# Side-chain replacements in a nanobody against a PaaI family thioesterase

The nanobody covered a surface of strands and loops on the PaaI family thioesterase of Weissella ceti, where hydrophobic side chains lay among polar and charged ones. All structures and outcomes here were computed predictions, and none was measured in a laboratory.

Target sequence: MTVSKFFHLNAEILTAELVTVTLPITAQTKQPYGVVHGGINALIAEEAASLGANEALKAADRTDVVAVGVDIQTHHLAAVSQGVLEGRATPIHIGGRIQTWKVSIREMITDTPTAFSTVTLTTMPLPK

Starting nanobody, numbered sequentially rather than by an antibody scheme: EVQLVESGGGLVQAGGSLRLSCVASGITEERKLQAWYRQPPGNERDWVATIYYEYKFYADSVKGRFTVSRDNAKNTLYLQMNSLEPEDTATYYCWDRDNKIWGQGTLVTVSS

Computed backbone of the complex, before any changes:
């Protein structure tokens, strides 16, 4: 069972210029007080940015490598207790070795911003 | 070309039940997230219920009384409303996020 399957992460838009990822809020995503664990925001940001970075690598014909996270900074905003989280990732800078992406995360039913992240990624040779 | 049509609204006594339907046609995007909203007379449109894949979410005011469901083969979204109260009086709208379209609404009036 992968993280994506366990949390039902779904990529709805997947391009080198824009990635959207959704995650339904369930008991498994919550802390004991019934709000979403802040780490779920970071998980969404990492997933959306990694998918976008890999799309950028494919567009540059770099099929021998994969994007891997180097750094993630997540600013938590509003707390939410139900609904669907959506991360929207767009590139800040796409270099040959280093990419930086921004990710805005919101709860889709109430249109509530829950986090903003920056993600820095590098390339690694594709594991077999 | 995408169109949503609600039906099933009407006048009902408090404590009664209604089932709303929302039939979609001209769908061009996979239907993942659909919702019901309602607009009470003279008020803003309020969220009621959302279905996302198999996950269902409800406003606190309707939990335990309302159930959202769908039949993908018929492109139909449902709202089963039980134990209706006068405060549930509103025009009910369906929303399809993936196709970005609202229905025209169906009026529900709950009399005391």
């Amino acid at each position: 069972m992968t993280v994506s399957k366990f949390f039902h992460l779904n990529a709805e838009i997947l391009t080198a210029e824009l990635v959207t990822v959704t995650l339904p809020i369930t008991a498994q995503t919550k802390q004991p007080y019934g709000v979403v664990h802040g780490g779920i925001n970071a998980l969404i940001a990492e997933e959306a940015a990694s998918l976008g970075a890999n799309e950028a690598l494919k567009a540059a014909d770099r099929t021998d490598v994969v994007a891997v996270g180097v750094d993630i900074q997540t600013h938590h905003l509003a707390a939410v207790s139900q609904g669907v989280l959506e991360g929207r990732a767009t590139p800040i800078h796409i270099g040959g070795r280093i990419q930086t992406w921004k990710v805005s995360i919101r709860e889709m039913i109430t249109d509530t911003p829950t986090a903003f992240s920056t993600v820095t990624l590098t390339t690694m040779p594709l594991p077999k | 070309e995408v169109q949503l049509v609600e039906s099933g609204g009407g006048l009902v006594q408090a404590g009664g039940s209604l089932r709303l339907s929302c039939v979609a046609s001209g769908i061009t995007e996979e239907r993942k997230l659909q919702a019901w909203y309602r607009q009470p007379p003279g008020n803003e449109r309020d969220w009621v219920a959302t279905i996302y894949y198999e996950y269902k979410f409800y406003a606190d005011s309707v939990k335990g009384r309302f159930t959202v469901s769908r039949d993908n083969a018929k492109n139909t979204l449902y709202l089963q409303m039980n134990s209706l109260e006068p405060e549930d009086t509103a025009t009910y709208y369906c929303w399809d996020r993936d196709n970005k379209i609202w229905g025209q609404g169906t009026l529900v009036t709950v009399s005391s």

The target presented Asn10, Glu12, Thr22, Pro24 and Val84 on strands, and His8, Ile25, Thr26, Gln82, Gly83, Met108 and Ile109 on loops. Each variant was made from, and compared with, the best design so far, termed the baseline. Residues below belong to the nanobody unless assigned to the target.

## Arginine in place of Tyr53, glutamate in place of Tyr55

With Arg53 and Glu55, the predicted interaction was severely undermined. Tyr53 had rested against target His8 and Asn10, and Tyr55 against target His8, Pro24 and Thr26. The variant could not be placed reliably, perhaps because charged side chains substituted poorly for this aromatic cover.

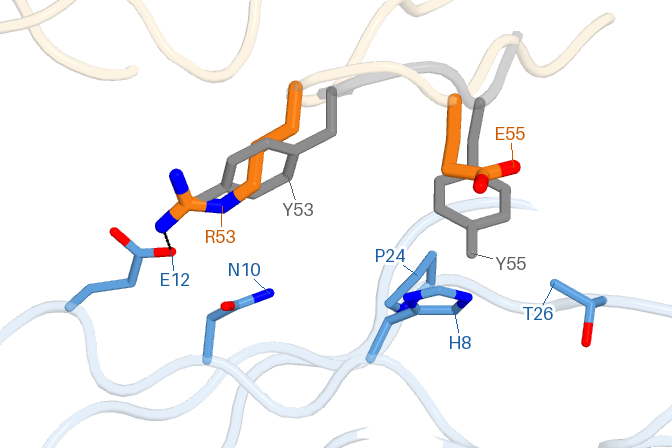
Arg53 and Glu55 (orange) replace the tyrosines (gray) near target His8, Asn10 and Pro24 (blue). Throughout, dashed lines are the polar contacts of just the one model drawn; some don't hold up in repeat predictions, and the text doesn't count them.

## Asparagine in place of Tyr55, leucine in place of Tyr58

The Asn55 and Leu58 variant was expected to bind far more weakly than the baseline. No dependable binding mode emerged. Tyr58 had hydrogen-bonded to target Gln82 through backbone, which leucine could in principle preserve, making the lost ring at 55 the likelier cause.

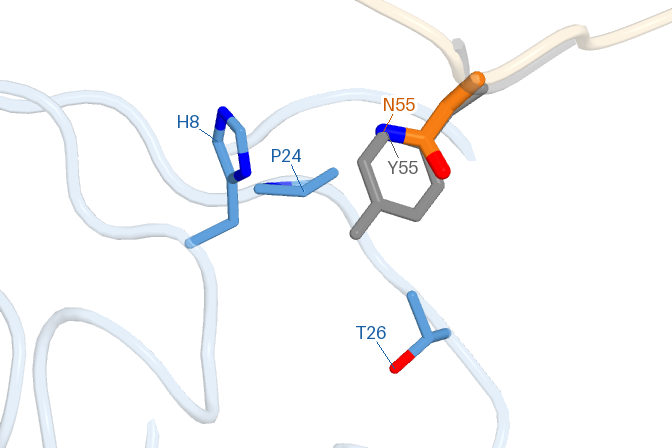
Asn55, overlaid on the earlier pose, is shown with target His8, Pro24 and Thr26.

## Histidine in place of both Tyr55 and Arg97

I read the two histidines as a predicted loss for binding. His55 kept target Pro24 and hydrogen-bonded to target His8, but left Thr26. His97 retained target Met108 without the salt bridge to Glu12. A new contact between Leu33 and target Val84 apparently did not compensate.

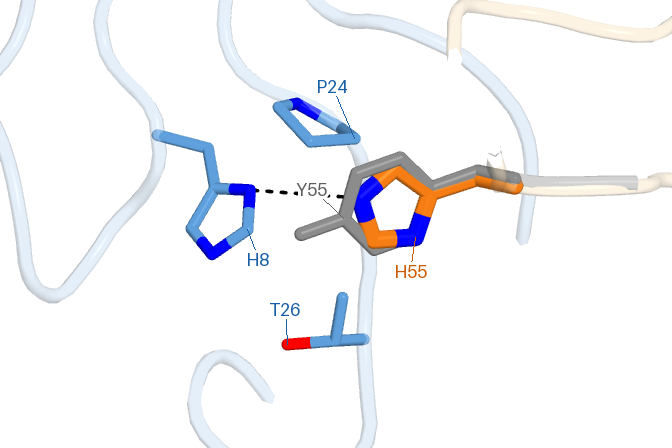
His55 replaces tyrosine beside target His8, Pro24 and Thr26.

## Isoleucine in place of Tyr52, glycine in place of Tyr58

The computed outcome of Ile52 and Gly58 was essentially no change in engagement, and the baseline was kept. Tyr52 had hydrogen-bonded to target Thr22 and lain against Pro24 and Val84. In a different pose, Ile52 met target Met108 and Ile109, while Gly58 lost the bond to target Gln82. The tie therefore said little about tolerance within the original pose.

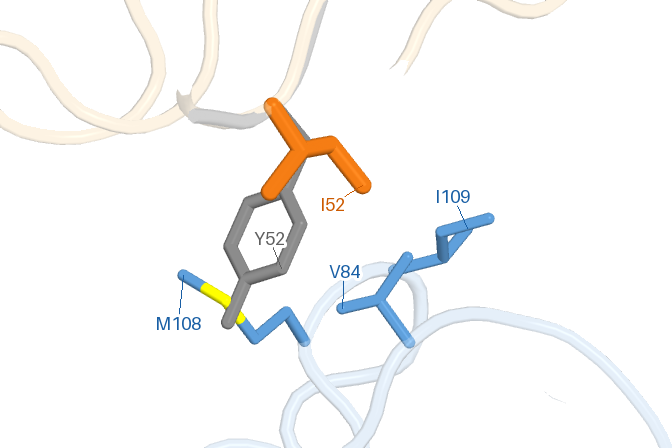
Ile52 is shown with target Val84, Met108 and Ile109, with the old binder overlaid on the new pose.

## Phenylalanine in place of Lys32, serine in place of Tyr52

Owing to Phe32 and Ser52, the modelled interaction was greatly weakened. Lys32 had only grazed target Glu12, whereas Tyr52 had covered target Pro24 and Val84. Serine was plausibly too small for that role, although the complex was too uncertain to confirm this.

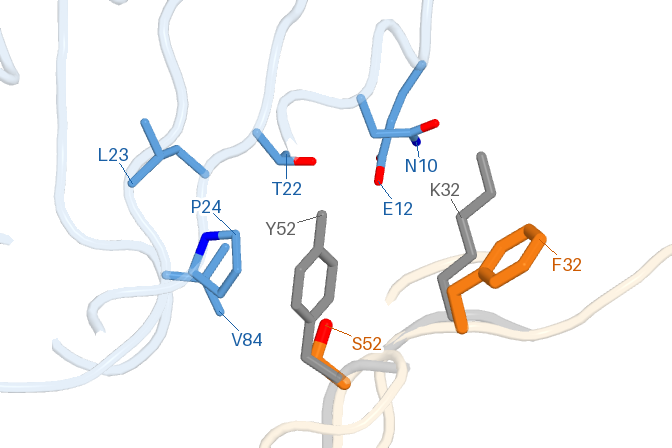
Phe32 and Ser52, overlaid on the earlier pose, appear with target Glu12, Thr22, Pro24 and Val84.

## Isoleucine in place of Phe57, aspartate in place of Arg97

The Ile57 and Asp97 variant was predicted to bind much less well than the baseline. Its position was unresolved. Phe57 had spanned target Gln82, Gly83, Val84 and Ile109, which isoleucine might cover poorly, and aspartate might repel target Glu12, the former partner of Arg97.

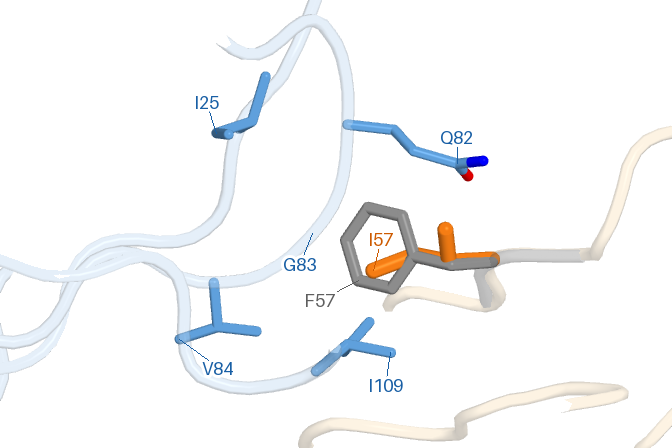
Ile57, superimposed on the earlier pose, appears with target Gln82, Val84 and Ile109.

## Leucine in place of Phe57, lysine in place of Arg97

In my reading, Leu57 with Lys97 was a large predicted loss. Hydrophobicity and charge were conserved, yet no trustworthy pose resulted. This suggested that the surface around target Gly83 preferred a flat ring, though the replacements were not tested separately.

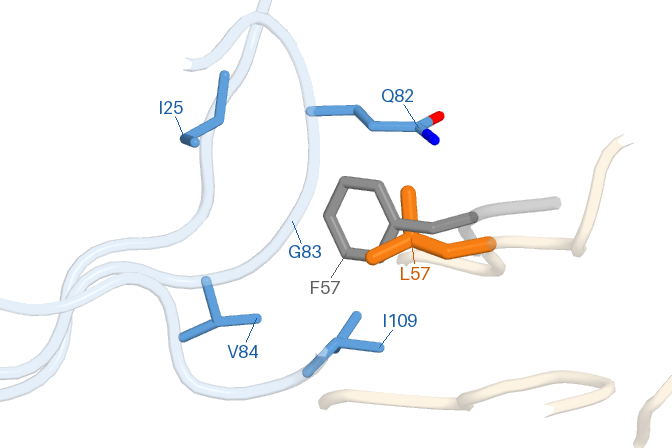
Leu57 replaces phenylalanine near target Gln82, Gly83, Val84 and Ile109.

## Tyrosine in place of Leu33, tryptophan in place of Tyr52

The outcome of Tyr33 and Trp52 was a steep fall in predicted engagement. Leu33 had scarcely reached target Val84 and Met108, while Tyr52 already fitted against target Pro24 and Val84. Enlarging both may have crowded the site, but there was no reliable complex to inspect.

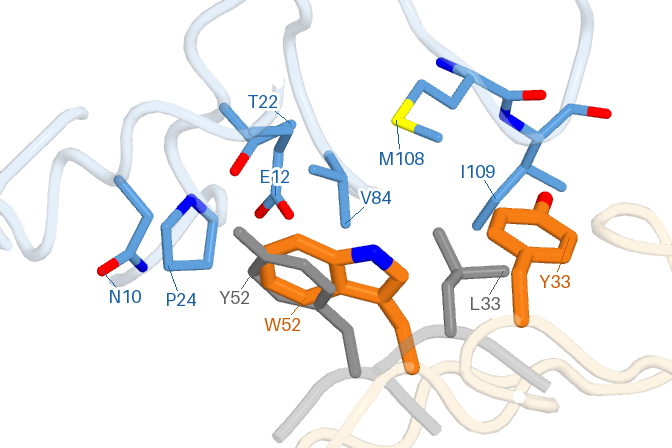
Tyr33 and Trp52 are shown with target Thr22, Pro24, Val84 and Met108.

## Phenylalanine in place of both Leu33 and Tyr55

With Phe33 and Phe55, the predicted interaction was greatly reinforced, and this variant became the baseline. Where leucine had made marginal contact, Phe33 settled against target Val84, Met108 and Ile109. Phe55 preserved the packing against target His8, Pro24 and Thr26. Fuller hydrophobic burial probably outweighed the accompanying loss of the salt bridge between Arg97 and target Glu12.

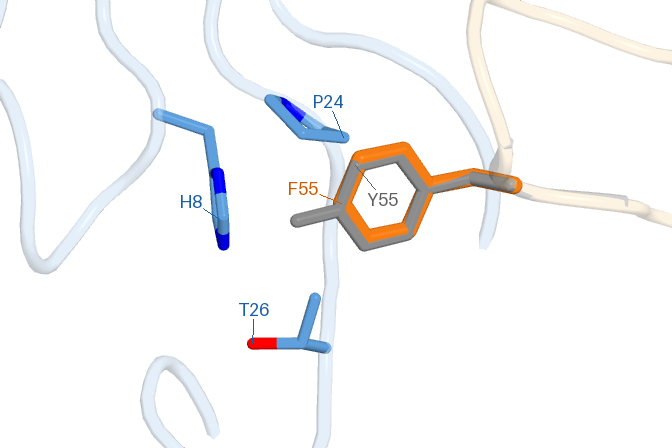
Phe55 replaces tyrosine beside target His8, Pro24 and Thr26.

## Histidine in place of Tyr53, tyrosine in place of Phe55

The His53 and Tyr55 variant was expected to bind far more weakly than the new baseline. Tyr53 had contacted target Asn10 and hydrogen-bonded to Glu12, whereas histidine merely brushed Asn10. Tyr55 kept the existing packing and added a hydrogen bond to target His8, so the contacts pointed towards position 53.

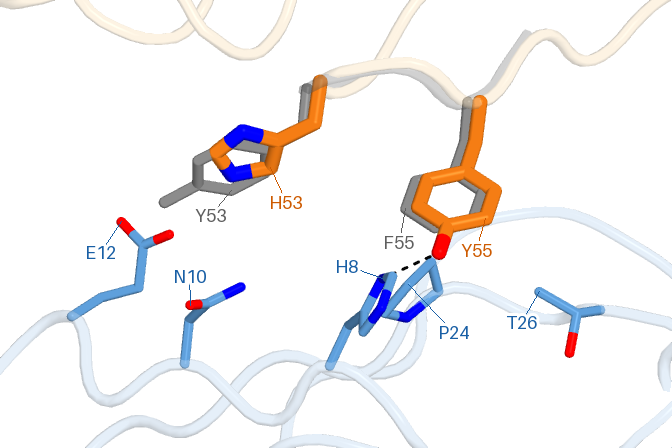
His53 and Tyr55 appear with target His8, Asn10, Glu12 and Pro24.

## Phenylalanine in place of Tyr52, arginine in place of Tyr53

I took Phe52 with Arg53 as a predicted gain, and both were carried forward. Phe52 gave up the hydrogen bond to target Thr22 but still lay against Thr22, Pro24 and Val84. Arg53 kept target Asn10 and exchanged a hydrogen bond to Glu12 for a salt bridge, a plausible source of the gain. In hindsight, Glu55 was the likelier liability in the first variant.

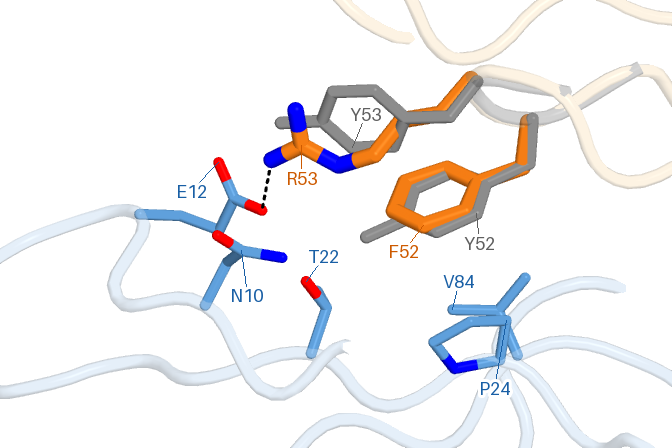
Phe52 and Arg53 are shown with target Asn10, Glu12, Thr22 and Val84.

## Glycine in place of Arg53, glutamate in place of Phe55

The result of Gly53 and Glu55 was a large loss of computed engagement. Glycine left no side chain to reach target Asn10 or pair with Glu12. Glu55 stayed against target Pro24 and Thr26 but lost His8, and presumably paid a cost for partly burying its charge.

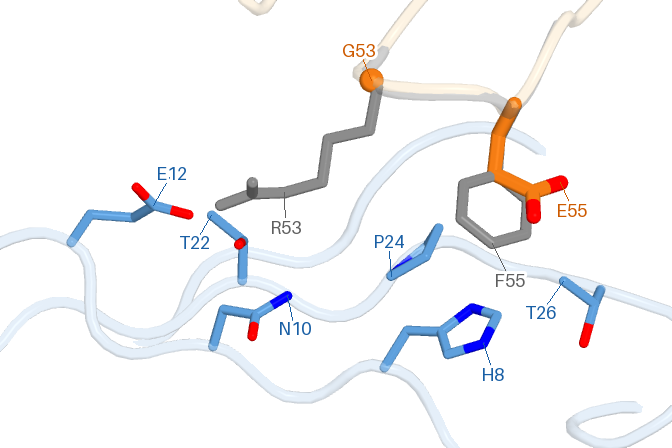
Gly53 and Glu55 appear with target His8, Glu12, Pro24 and Thr26.

## Leucine in place of Gln34, lysine in place of Arg97

Owing to Leu34 and Lys97, the modelled interaction was strengthened, and both entered the baseline. Lys97 kept target Met108 without arginine's close approach to the similarly charged target Arg106, and Lys32 gained contact with target Glu12. Reduced repulsion may have helped. Neither residue at 34 made steady target contact, though an indirect contribution remained possible.

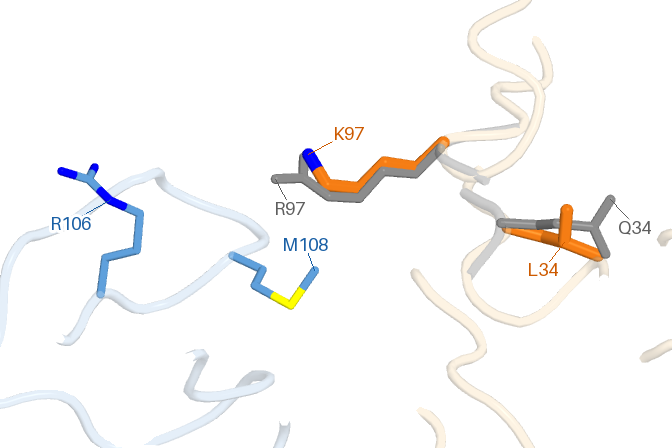
Leu34 and Lys97 are shown with target Arg106 and Met108.

## Leucine in place of both Phe52 and Glu54

The double leucine variant was predicted to bind much more weakly than the baseline. Leu52 held target Val84 but lost Thr22, and position 54 lost a glancing contact with target His8. Phe33 also parted from target Ile109, and Trp47 and Phe57 from target Gln82, suggesting a wider loosening.

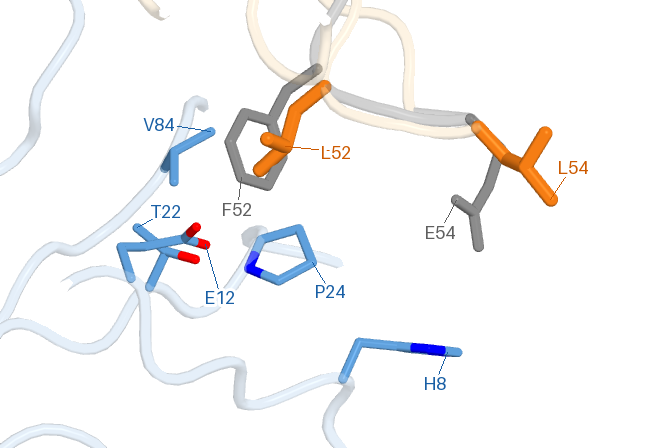
Leu52 and Leu54 appear with target His8, Thr22 and Val84.

## Arginine in place of Lys97, glutamate in place of Asp98

As I saw it, Arg97 with Glu98 made little difference to predicted binding, and the baseline stood. Arginine added a hydrogen bond to the backbone of target Met108 but again approached target Arg106, while Lys32 lost its packing against target Glu12. These effects may have cancelled. Neither acid at 98 steadily engaged the target.

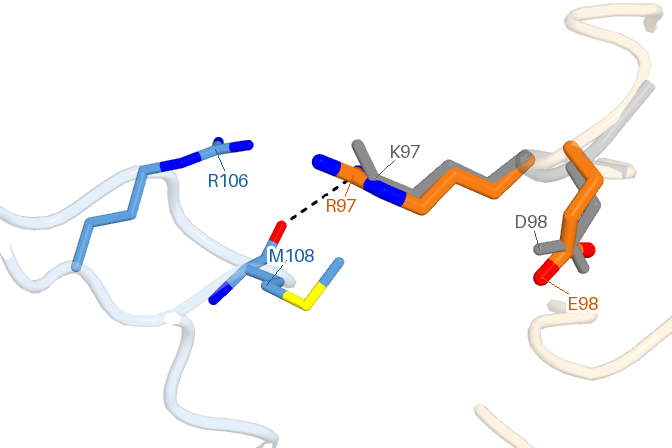
Arg97 and Glu98 are shown with target Arg106 and Met108.

## Leucine in place of Phe57, serine in place of Tyr58

The outcome of Leu57 and Ser58 was a sharp decline in predicted engagement. Leu57 retained only target Gly83, losing Gln82, Val84 and Ile109, and Ser58 lacked the backbone hydrogen bond to target Gln82. Thr50 and Arg53 lost their packing against target Ile109 and Asn10, respectively. Again, an aliphatic side chain seemed inadequate at 57.

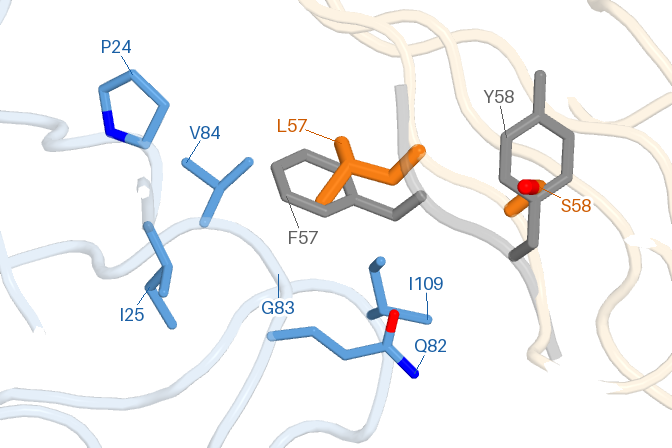
Leu57 and Ser58 appear with target Gln82, Gly83, Val84 and Ile109.

## Histidine in place of Tyr58, phenylalanine in place of Lys97

With His58 and Phe97, the computed interaction was undermined. His58 preserved the backbone bond to target Gln82. Phe97 met target Ile109 instead of Met108, and Lys32 no longer rested against target Glu12, which tentatively implicated position 97.

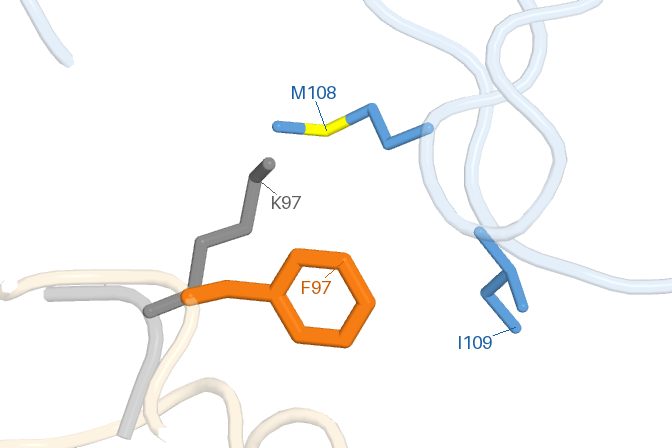
Phe97 replaces lysine near target Met108 and Ile109.

## Leucine in place of Phe52, asparagine in place of Tyr58

The Leu52 and Asn58 variant was expected to bind far less well than the baseline. Asn58 maintained the backbone bond, but Leu52 again kept target Val84 without Thr22. Phe57 exchanged target Gln82 for Pro24, and Lys32 lost its packing against target Glu12. The recurrence suggested that the ring at 52 helped seat its neighbours.

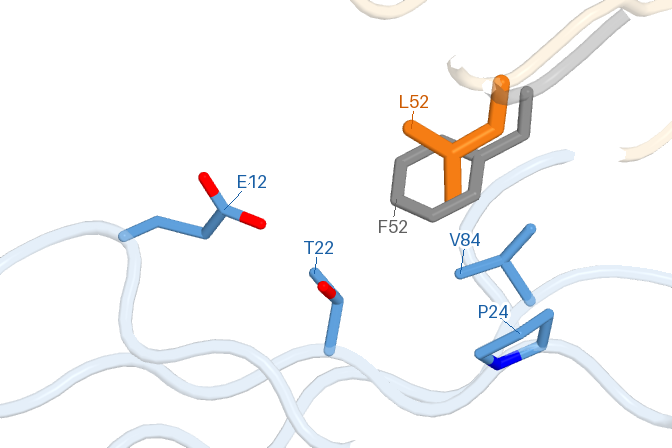
Leu52 replaces phenylalanine near target Thr22, Pro24 and Val84.

## The resulting design and the target's preferences

The best design carried Phe33, Leu34, Phe52, Arg53, Phe55 and Lys97. Its interface was modelled with confidence, and it was predicted to bind far better than the starting nanobody.

Final sequence: EVQLVESGGGLVQAGGSLRLSCVASGITEERKFLAWYRQPPGNERDWVATIFREFKFYADSVKGRFTVSRDNAKNTLYLQMNSLEPEDTATYYCWDKDNKIWGQGTLVTVSS

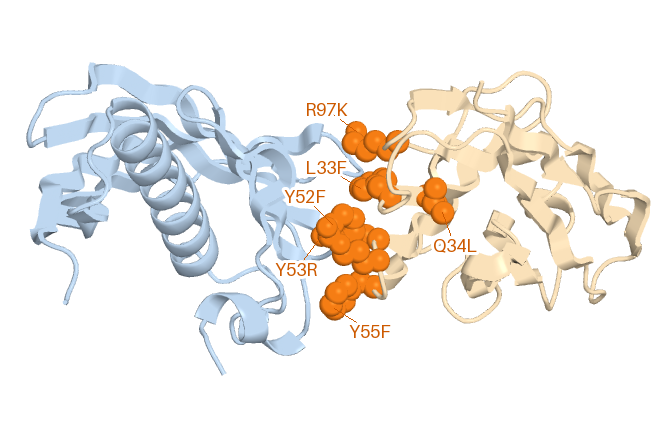
The final complex shows the target in pale blue and the nanobody in pale orange, with replaced side chains as orange spheres.

The predictions favored an aromatic interface carried largely by CDR2. Phenylalanine suited position 33 against target Met108 and Ile109, position 52 against target Thr22 and Val84, position 55 against target His8, Pro24 and Thr26, and position 57 across target Gln82 to Val84 and Ile109. Trp47 and Thr50, never varied, also covered target Ile109.

Around these rings, they favored Arg53 and Lys32 in salt bridges with target Glu12, and lysine at 97 against target Met108, clear of Arg106. Tyrosine remained the best-supported residue at 58, although histidine and asparagine also kept the backbone bond to target Gln82.

Because replacements came in pairs, these individual preferences were inferences. On that basis, the predictions argued against aliphatic residues at 57, acidic or small polar residues at 55, leucine, serine or tryptophan at 52, and side chains at 53 too short to reach target Glu12.